# Minibinder variants against a Carnobacteriaceae bacteriocin transport accessory protein

The binder covered a mixed surface on this bacteriocin transport accessory protein: an exposed proline and phenylalanine on a helix, flanked by loops offering backbone groups, hydroxyls and charges. All structures and effects described here came from prediction rather than measurement, and real binding may differ.

Target: MSVSPQEFLQLAESFNEVTPEKAEELLEAGQGSIVFVGRETCPFCCQFIPRLHQVAQDQDLTINFLHSQHPDYLEAISDFREKYEVPTVPALLYSDDSTDGVKSVSDSSMSEADIKSFINL

Starting binder: NMSMEERLKRAYELKELFEKSGLSGAQEREMMQLYQILHKYYKDNGMKEELAELKEAFAYIFV

Computed backbone of the complex, before any changes:
Amino acid sequence: MSVSPQEFLQLAESFNEVTPEKAEELLEAGQGSIVFVGRETCPFCCQFIPRLHQVAQDQDLTINFLHSQHPDYLEAISDFREKYEVPTVPALLYSDDSTDGVKSVSDSSMSEADIKSFINL
Amino acid sequence: NMSMEERLKRAYELKELFEKSGLSGAQEREMMQLYQILHKYYKDNGMKEELAELKEAFAYIFV
């Protein structure tokens, strides 16, 4: 089920909003950080966020949210997305000891189970 | 099975359908997957004009 842009923003308030620099720092540390890239004006992001939010609530996870069009960081967001091969939103990025670097996926149709599997749960 | 030209045509067909009536979940996934394949192909082959056109056309949807 998709949400409105206003509902997207309400759900995203429970996430930890980060800059592109902070997102990269967290992912490169390889300590189980989860980064979500998206925006409320993207219909596929509005389809995806309620499932992501539900997983985060059920598993007591911190989601680090990188707004894909934050006006202060447009070029840095572009550089981040190029580095991690994120051509579309919504996207998830994840890294831990087992991932051999940073993995990413851009698939708005992921179920809650798919999301958990992607982040090694 | 599909050529890149066929993929581009299909991606634009799905974009038009999205704008007219919306897409099913399967069609949304298909459009996103086609875009990702085309994006990688144009980037890997240095096709900068084609990549720029693709990105501009789909910018408001999921870029």
């Amino acid at each position: 089920m998709s949400v409105s842009p206003q509902e997207f923003l309400q759900l995203a308030e429970s996430f930890n909003e980060v800059t592109p620099e902070k997102a990269e720092e967290l992912l490169e540390a390889g300590q189980g950080s989860i980064v979500f890239v998206g925006r409320e004006t993207c219909p596929f992001c509005c389809q995806f966020i309620p499932r992501l939010h539900q997983v985060a609530q059920d598993q007591d996870l911190t989601i680090n949210f990188l707004h894909s069009q934050h006006p202060d960081y447009l070029e840095a967001i572009s550089d981040f997305r190029e580095k991690y091969e994120v051509p579309t939103v919504p996207a998830l990025l994840y890294s831990d000891d087992s991932t051999d670097g940073v993995k990413s996926v851009s698939d708005s149709s992921m179920s809650e189970a798919d999301i958990k599997s992607f982040i090694n749960l | 099975n599909m050529s890149m030209e066929e993929r581009l045509k299909r991606a634009y067909e799905l974009k038009e359908l999205f704008e007219k009536s919306g897409l099913s979940g399967a069609q949304e996934r298909e459009m996103m997957q086609l875009y990702q394949i085309l994006h990688k192909y144009y980037k890997d082959n240095g096709m900068k004009e084609e990549l720029a056109e693709l990105k501009e056309a789909f910018a408001y949807i999921f870029v």

The starting binder, the initial lead, had three helices. Helix 2 ran across the target's F44, P87, T88 and D107, while the end of helix 3 and the tail met the target's R39 and V89. Below, mutated positions are the binder's and their contact partners are the target's.

## Variant 1: Q36E, A59K, I61K

Q36, on helix 2, hydrogen-bonded to T88 and the S106 backbone. On helix 3, A59's backbone bonded to R39, and I61 grazed P43 and F44. Taken together, the mutations appeared to disfavor predicted binding. No reliable pose emerged. Glutamate cannot donate a hydrogen bond as glutamine does, which may have contributed.

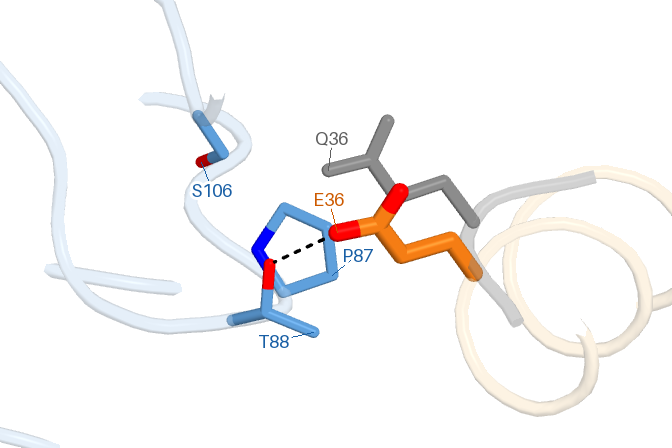
Q36E near the target's P87, T88 and S106, with the old side chain gray, the new one orange and target residues blue. Throughout, dashed lines are the polar contacts of just the one model drawn; some don't hold up in repeat predictions, and the text doesn't count them.

## Variant 2: Y35L, H39F, V63Y

On helix 2, Y35 lay against P87 and T88, and H39 against P87; the terminal V63 bonded to R39 through its backbone. The variant was predicted to perform far worse than the current lead. Its placement was uncertain. Losing the ring at 35 beside a proline was one possible cause.

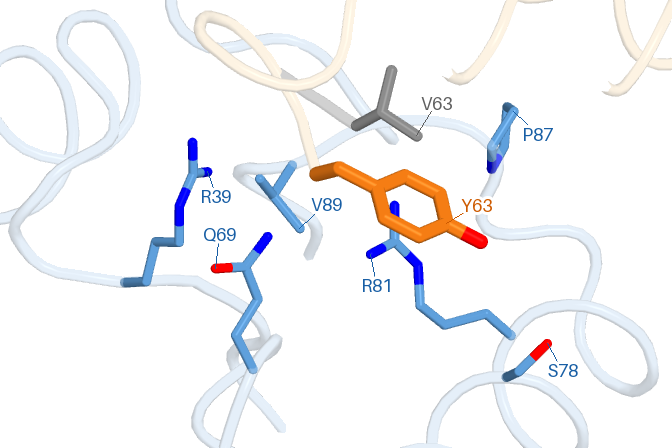
V63Y with target residues including R39, R81 and V89.

## Variant 3: F18L, F62E, V63S

F18, on helix 1, touched P43. In the tail, F62 rested on F44 and T88 and paired backbones with V89, while V63 bonded to R39. Checked computationally, the set looked like a major downgrade. The binder found no convincing pose, perhaps because a charge at 62 suited its largely nonpolar surroundings poorly.

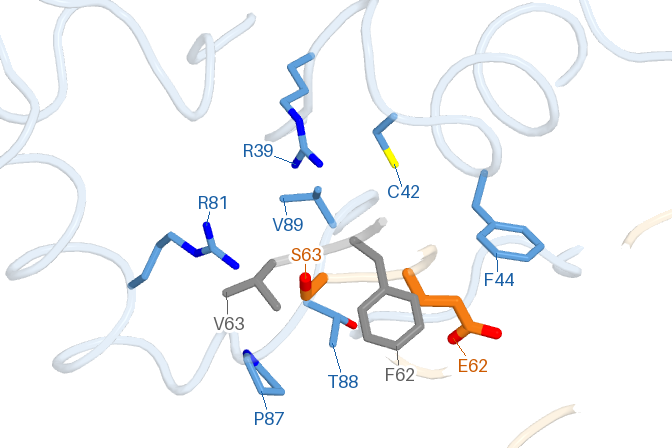
F62E and V63S with target residues including R39, F44, T88 and V89.

## Variant 4: F18L

Here only F18, the helix 1 contact with P43, changed. F18L left predicted binding about the same and was not kept. Leucine made no stable contact, but the binder's I61 gained F44 and F62's backbone bonded to R81. This pointed to the tail mutations as the likelier problem in variant 3.

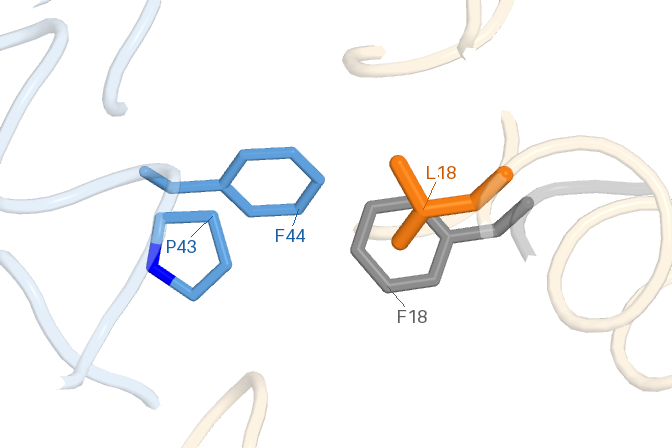
F18L beside the target's P43 and F44.

## Variant 5: E28Q

E28, on helix 2, leaned on F44 and hydrogen-bonded to Q47. Taken on its own, E28Q appeared to favor predicted binding strongly, and it became the current lead. Glutamine kept those contacts and added a hydrogen bond to S108. The binder's F18 gained F44, R29 gained D107 and M32 gained S108, although Y60's backbone bond to R39 dropped out. A neutral amide probably sat better than a carboxylate between an aromatic ring and the acidic D107 loop.

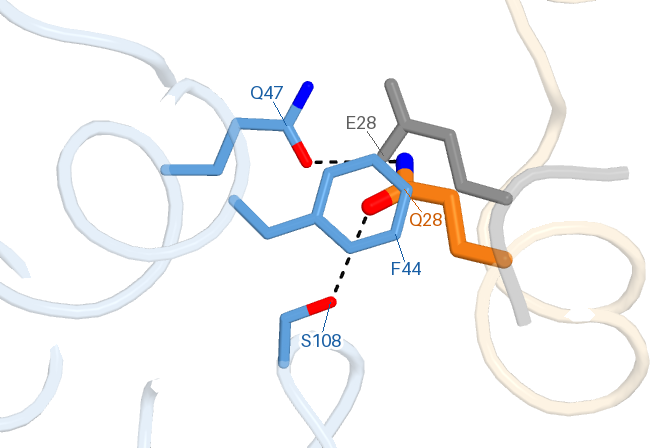
E28Q with the target's F44, Q47 and S108.

## Variant 6: M31I, I61L, F62M

M31 on helix 2, I61 on helix 3 and F62 in the tail all touched F44; F62 also met T88 and V89. The variant performed better in the prediction and became the current lead. All three still touched F44, and L61 and the binder's Y60 reached P43. M62 kept the V89 backbone bond but lost T88. A closer nonpolar fit seemed likely, though no single mutation could be credited.

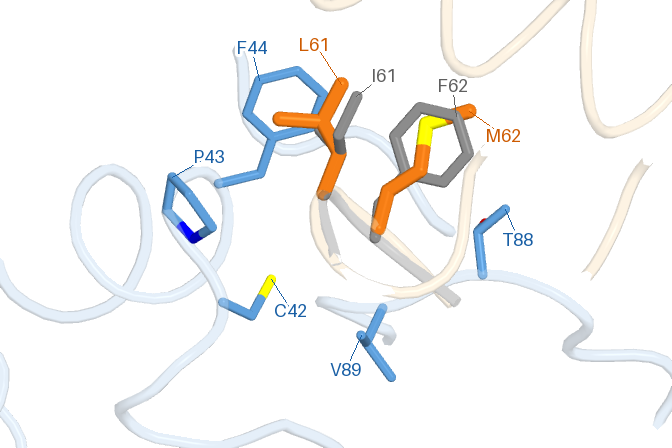
F62M and I61L with target residues including P43, F44 and V89.

## Variant 7: M32L, H39Y, K43R, Y60F

On helix 2, M32 spanned F44 and S106 through S108, H39 touched P87, and K43 brushed E82. Y60, on helix 3, met P43 and again bonded to R39. In silico, the combination looked like a severe downgrade. No dependable pose remained. Branched leucine may have lacked methionine's reach, but the cause was not isolated.

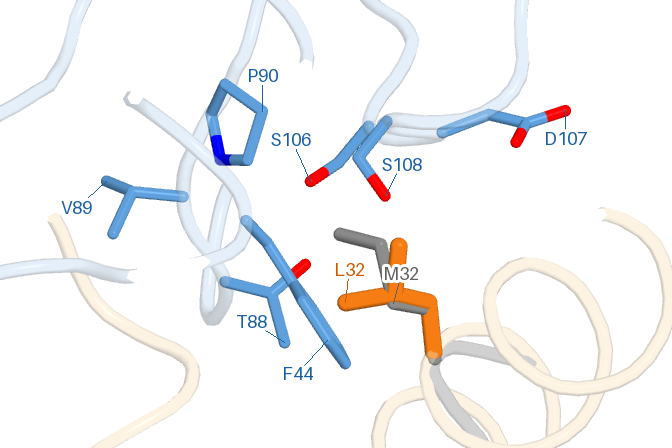
M32L, laid onto the earlier design's pose, with target residues including F44, S106, D107 and S108.

## Variant 8: A11V

A11, on helix 1, had no lasting target contact. A11V had essentially no effect on predicted binding and was not kept. Valine stayed clear of the target too, which probably explained the result.

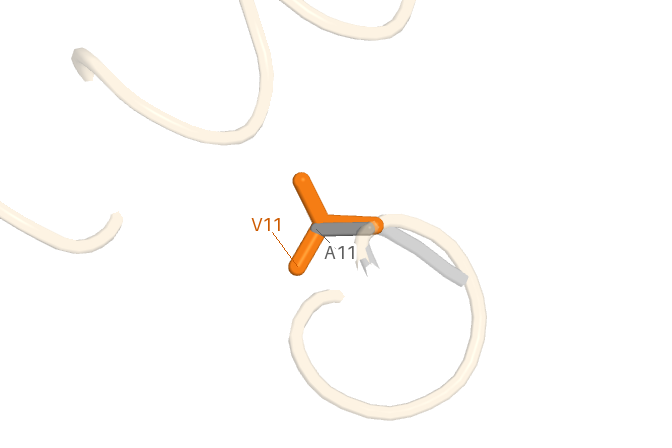
A11V, with no target residue close enough to draw.

## Variant 9: Q36R

Q36 linked helix 2 to T88 and the S106 backbone. On its own, Q36R appeared to disfavor predicted binding strongly. Arginine held no stable contact, and the binder also lost R29's salt bridge to D107 and M32's contact with S108. The site probably required an amide of glutamine's length.

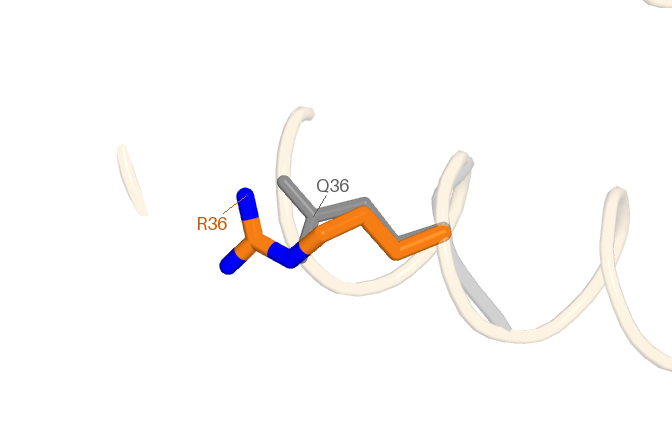
Q36R, with the old binder laid onto the new pose and no target residue close enough to draw.

## Variant 10: Q28S, Q36Y, K43R, Y60E

On helix 2, Q28 engaged F44, Q47 and S108, Q36 bonded to T88 and S106, and K43 skimmed E82. Y60, on helix 3, met R39 and P43. The variant was predicted to perform far below the current lead. It could not be placed reliably, plausibly because both hydrogen-bonding glutamines were gone.

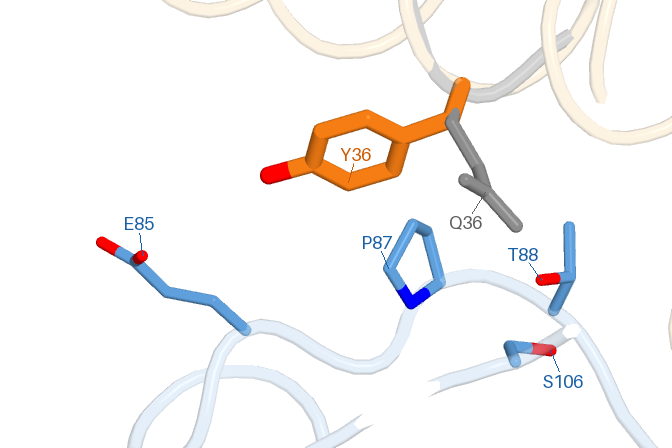
Q36Y, laid onto the earlier design's pose, near the target's E85, P87, T88 and S106.

## Variant 11: Q28M, R29K, Y35F, A59M

On helix 2, Q28 bonded to Q47 and S108, R29 engaged D107 and S109, and Y35 covered P87 and T88. A59's backbone, on helix 3, held R39. Computationally, this looked like a large step down. M28 touched F44 and Q47 without hydrogen bonding, K29 retained only the D107 salt bridge, and the binder's L61 lost P43. F35 and M59 preserved their contacts, suggesting that the polar losses mattered more.

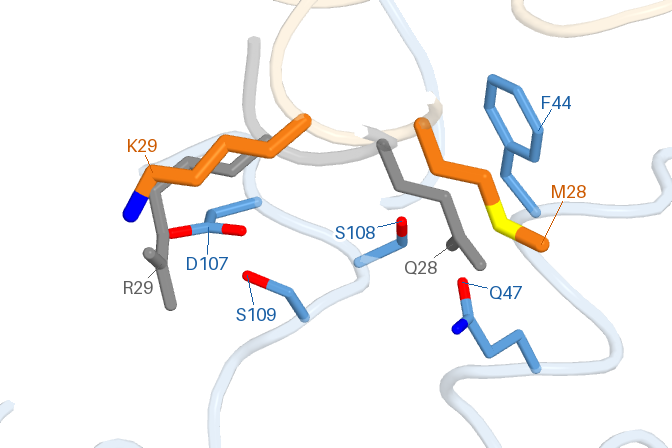
Q28M and R29K with the target's F44, Q47, D107, S108 and S109.

## Variant 12: H39Y, Y60V, L61W

H39, on helix 2, touched P87. On helix 3, Y60 met R39 and P43, and L61 met P43 and F44. The mutations greatly weakened predicted binding. Y39 and W61 kept their partners, but V60 lost P43, and the binder's R29 lost D107. The tail gained contacts with R81, T88 and S68, so the bulkier side chains may have shifted the binder at helix 2's expense.

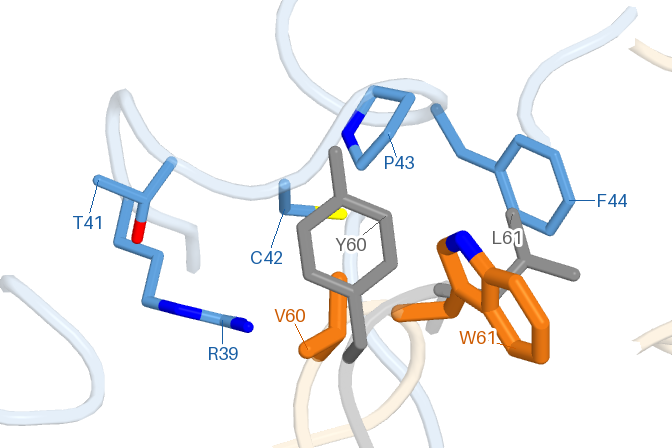
L61W and Y60V with target residues including R39, P43 and F44.

## Variant 13: A11V, K15I, K20E, F58G

A11, K15 and K20 on helix 1 and F58 on helix 3 all lacked stable target contacts. Together, the mutations appeared to favor predicted binding, and the variant became the current lead. None of the new residues engaged the target, although the binder's M62 picked up T88. The contacts did little to explain the gain; an effect on the binder's fold was possible.

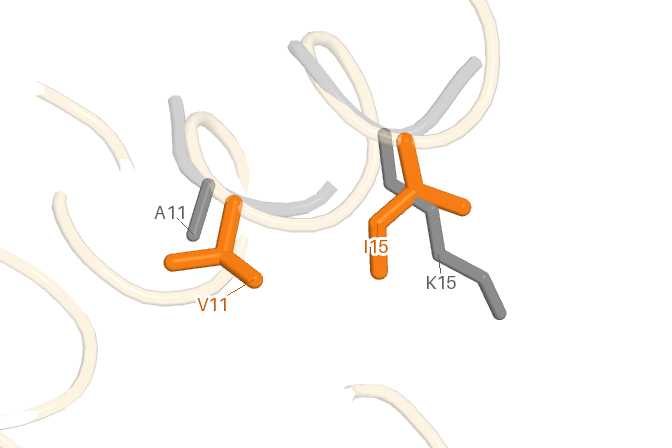
A11V and K15I, with no target residue close enough to draw.

## Variant 14: R29S, Q36M, L61F

On helix 2, R29 engaged D107 and S109, and Q36 bonded to T88 and S106; L61, on helix 3, covered P43 and F44. Predicted performance fell far short of the current lead. S29 hydrogen-bonded to D107 and S109 but offered no salt bridge, and M36 merely touched P87. F61 kept its partners, while the binder's M62 lost T88. The missing charge and amide were the likeliest causes.

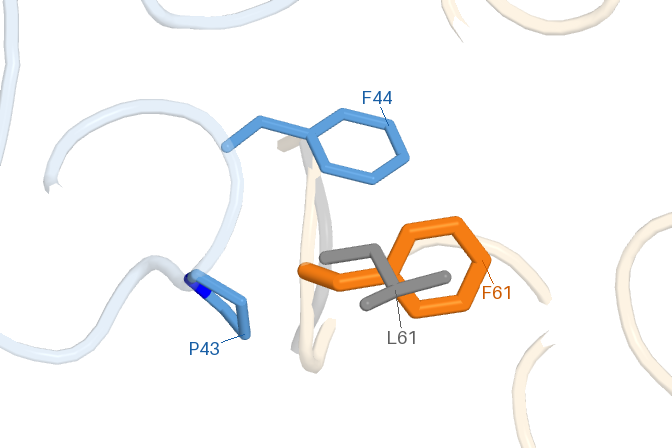
L61F beside the target's P43 and F44.

## Variant 15: Q36N, K43R, Y60M

On helix 2, Q36 bonded to T88 and S106, and K43 now formed a salt bridge with E82. Y60, on helix 3, met R39 and P43. The modelled result was a steep downgrade. No trustworthy pose emerged. Asparagine may have been too short to bridge T88 and S106, though the other mutations could have contributed.

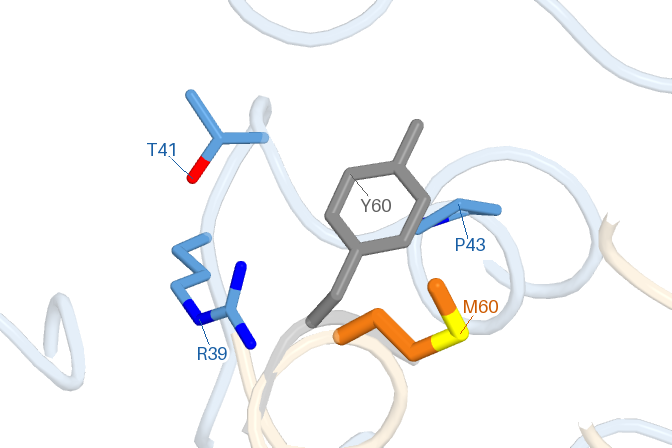
Y60M, laid onto the earlier design's pose, near the target's R39, T41 and P43.

## Variant 16: F18E, L23E, Y60F, M62V

F18, on helix 1, touched P43 and F44, and L23, in the following loop, touched F44. Y60 on helix 3 met R39 and P43, and M62 in the tail met F44, T88 and V89. The set weakened predicted binding. F60 and V62 kept their contacts, and the binder's Q28 packed against S108, but E18 lost P43 and E23 lost F44. Carboxylates probably suited this nonpolar patch poorly.

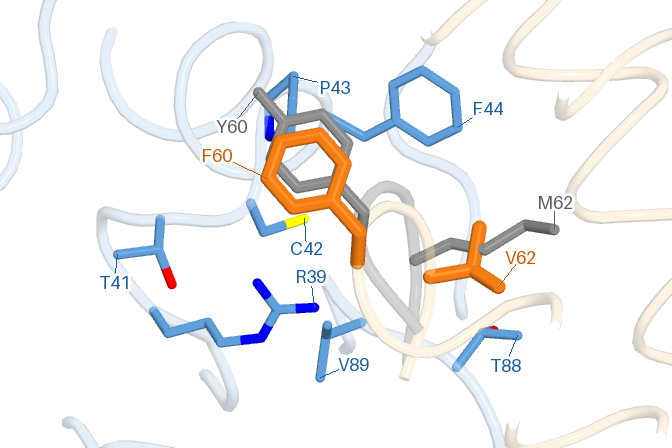
M62V and Y60F with target residues including R39, P43, F44 and V89.

## Variant 17: R29K, M32Q, H39I, Y60Q

On helix 2, R29 engaged D107 and S109, M32 spanned F44 and S106 through S108, and H39 touched P87. Y60, on helix 3, met R39 and P43. Together, the mutations appeared to disfavor predicted binding strongly. Q32 gained hydrogen bonds to S108 but lost S106, K29 lost S109, and Q60 lost P43. I39 still touched P87, while the binder's Q36 lost T88. The scattered losses apparently outweighed the new bonds.

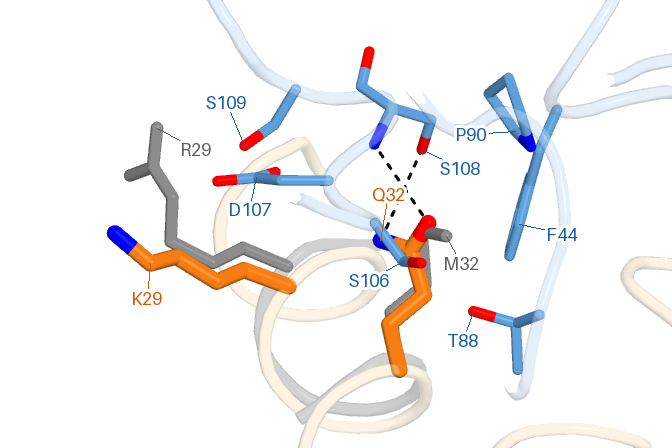
M32Q and R29K with target residues including F44, D107, S108 and S109.

## The final design and what the target favored

Variant 13 was the best design, with a confidently modelled interface and a predicted performance far above the start. It carried E28Q, then M31I, I61L and F62M, then A11V, K15I, K20E and F58G.

Final binder: NMSMEERLKRVYELIELFEESGLSGAQQREIMQLYQILHKYYKDNGMKEELAELKEAGAYLMV

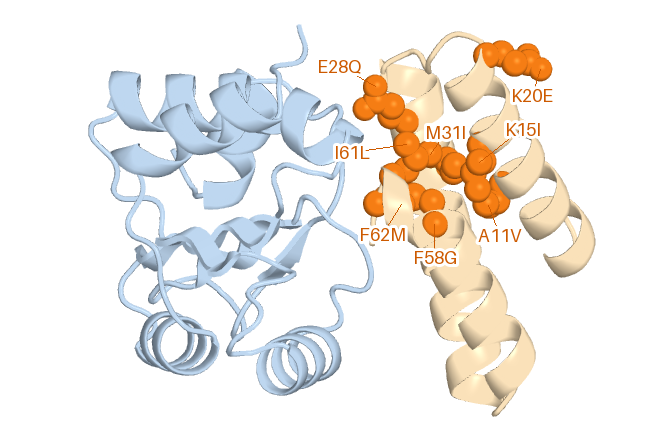
The final complex, with the target pale blue, the binder pale orange and side chains that differ from the start as orange spheres.

The predictions favored nonpolar cover over the target's P43 and F44, supplied by the binder's F18, L23, I31, M32, Y60, L61 and M62. The binder's Y35 and H39 covered the target's P87, while the backbone of residues 59 to 63 held the target's R39 and V89.

The clearest preferences, each supported by a single mutation, were for glutamine at binder position 28, bonding to the target's Q47 and S108, and at 36, bonding to T88 and S106. Every variant that replaced Q36 fared worse. Arginine at 29, facing the target's D107 and S109, and lysine at 43, facing E82, also seemed worth keeping, although they were only changed alongside other positions.

The predictions argued against acidic residues around the target's F44 and against losing either glutamine. More tentatively, they disfavored larger aromatics at binder position 61 and small or flexible polar replacements for the ring at 60.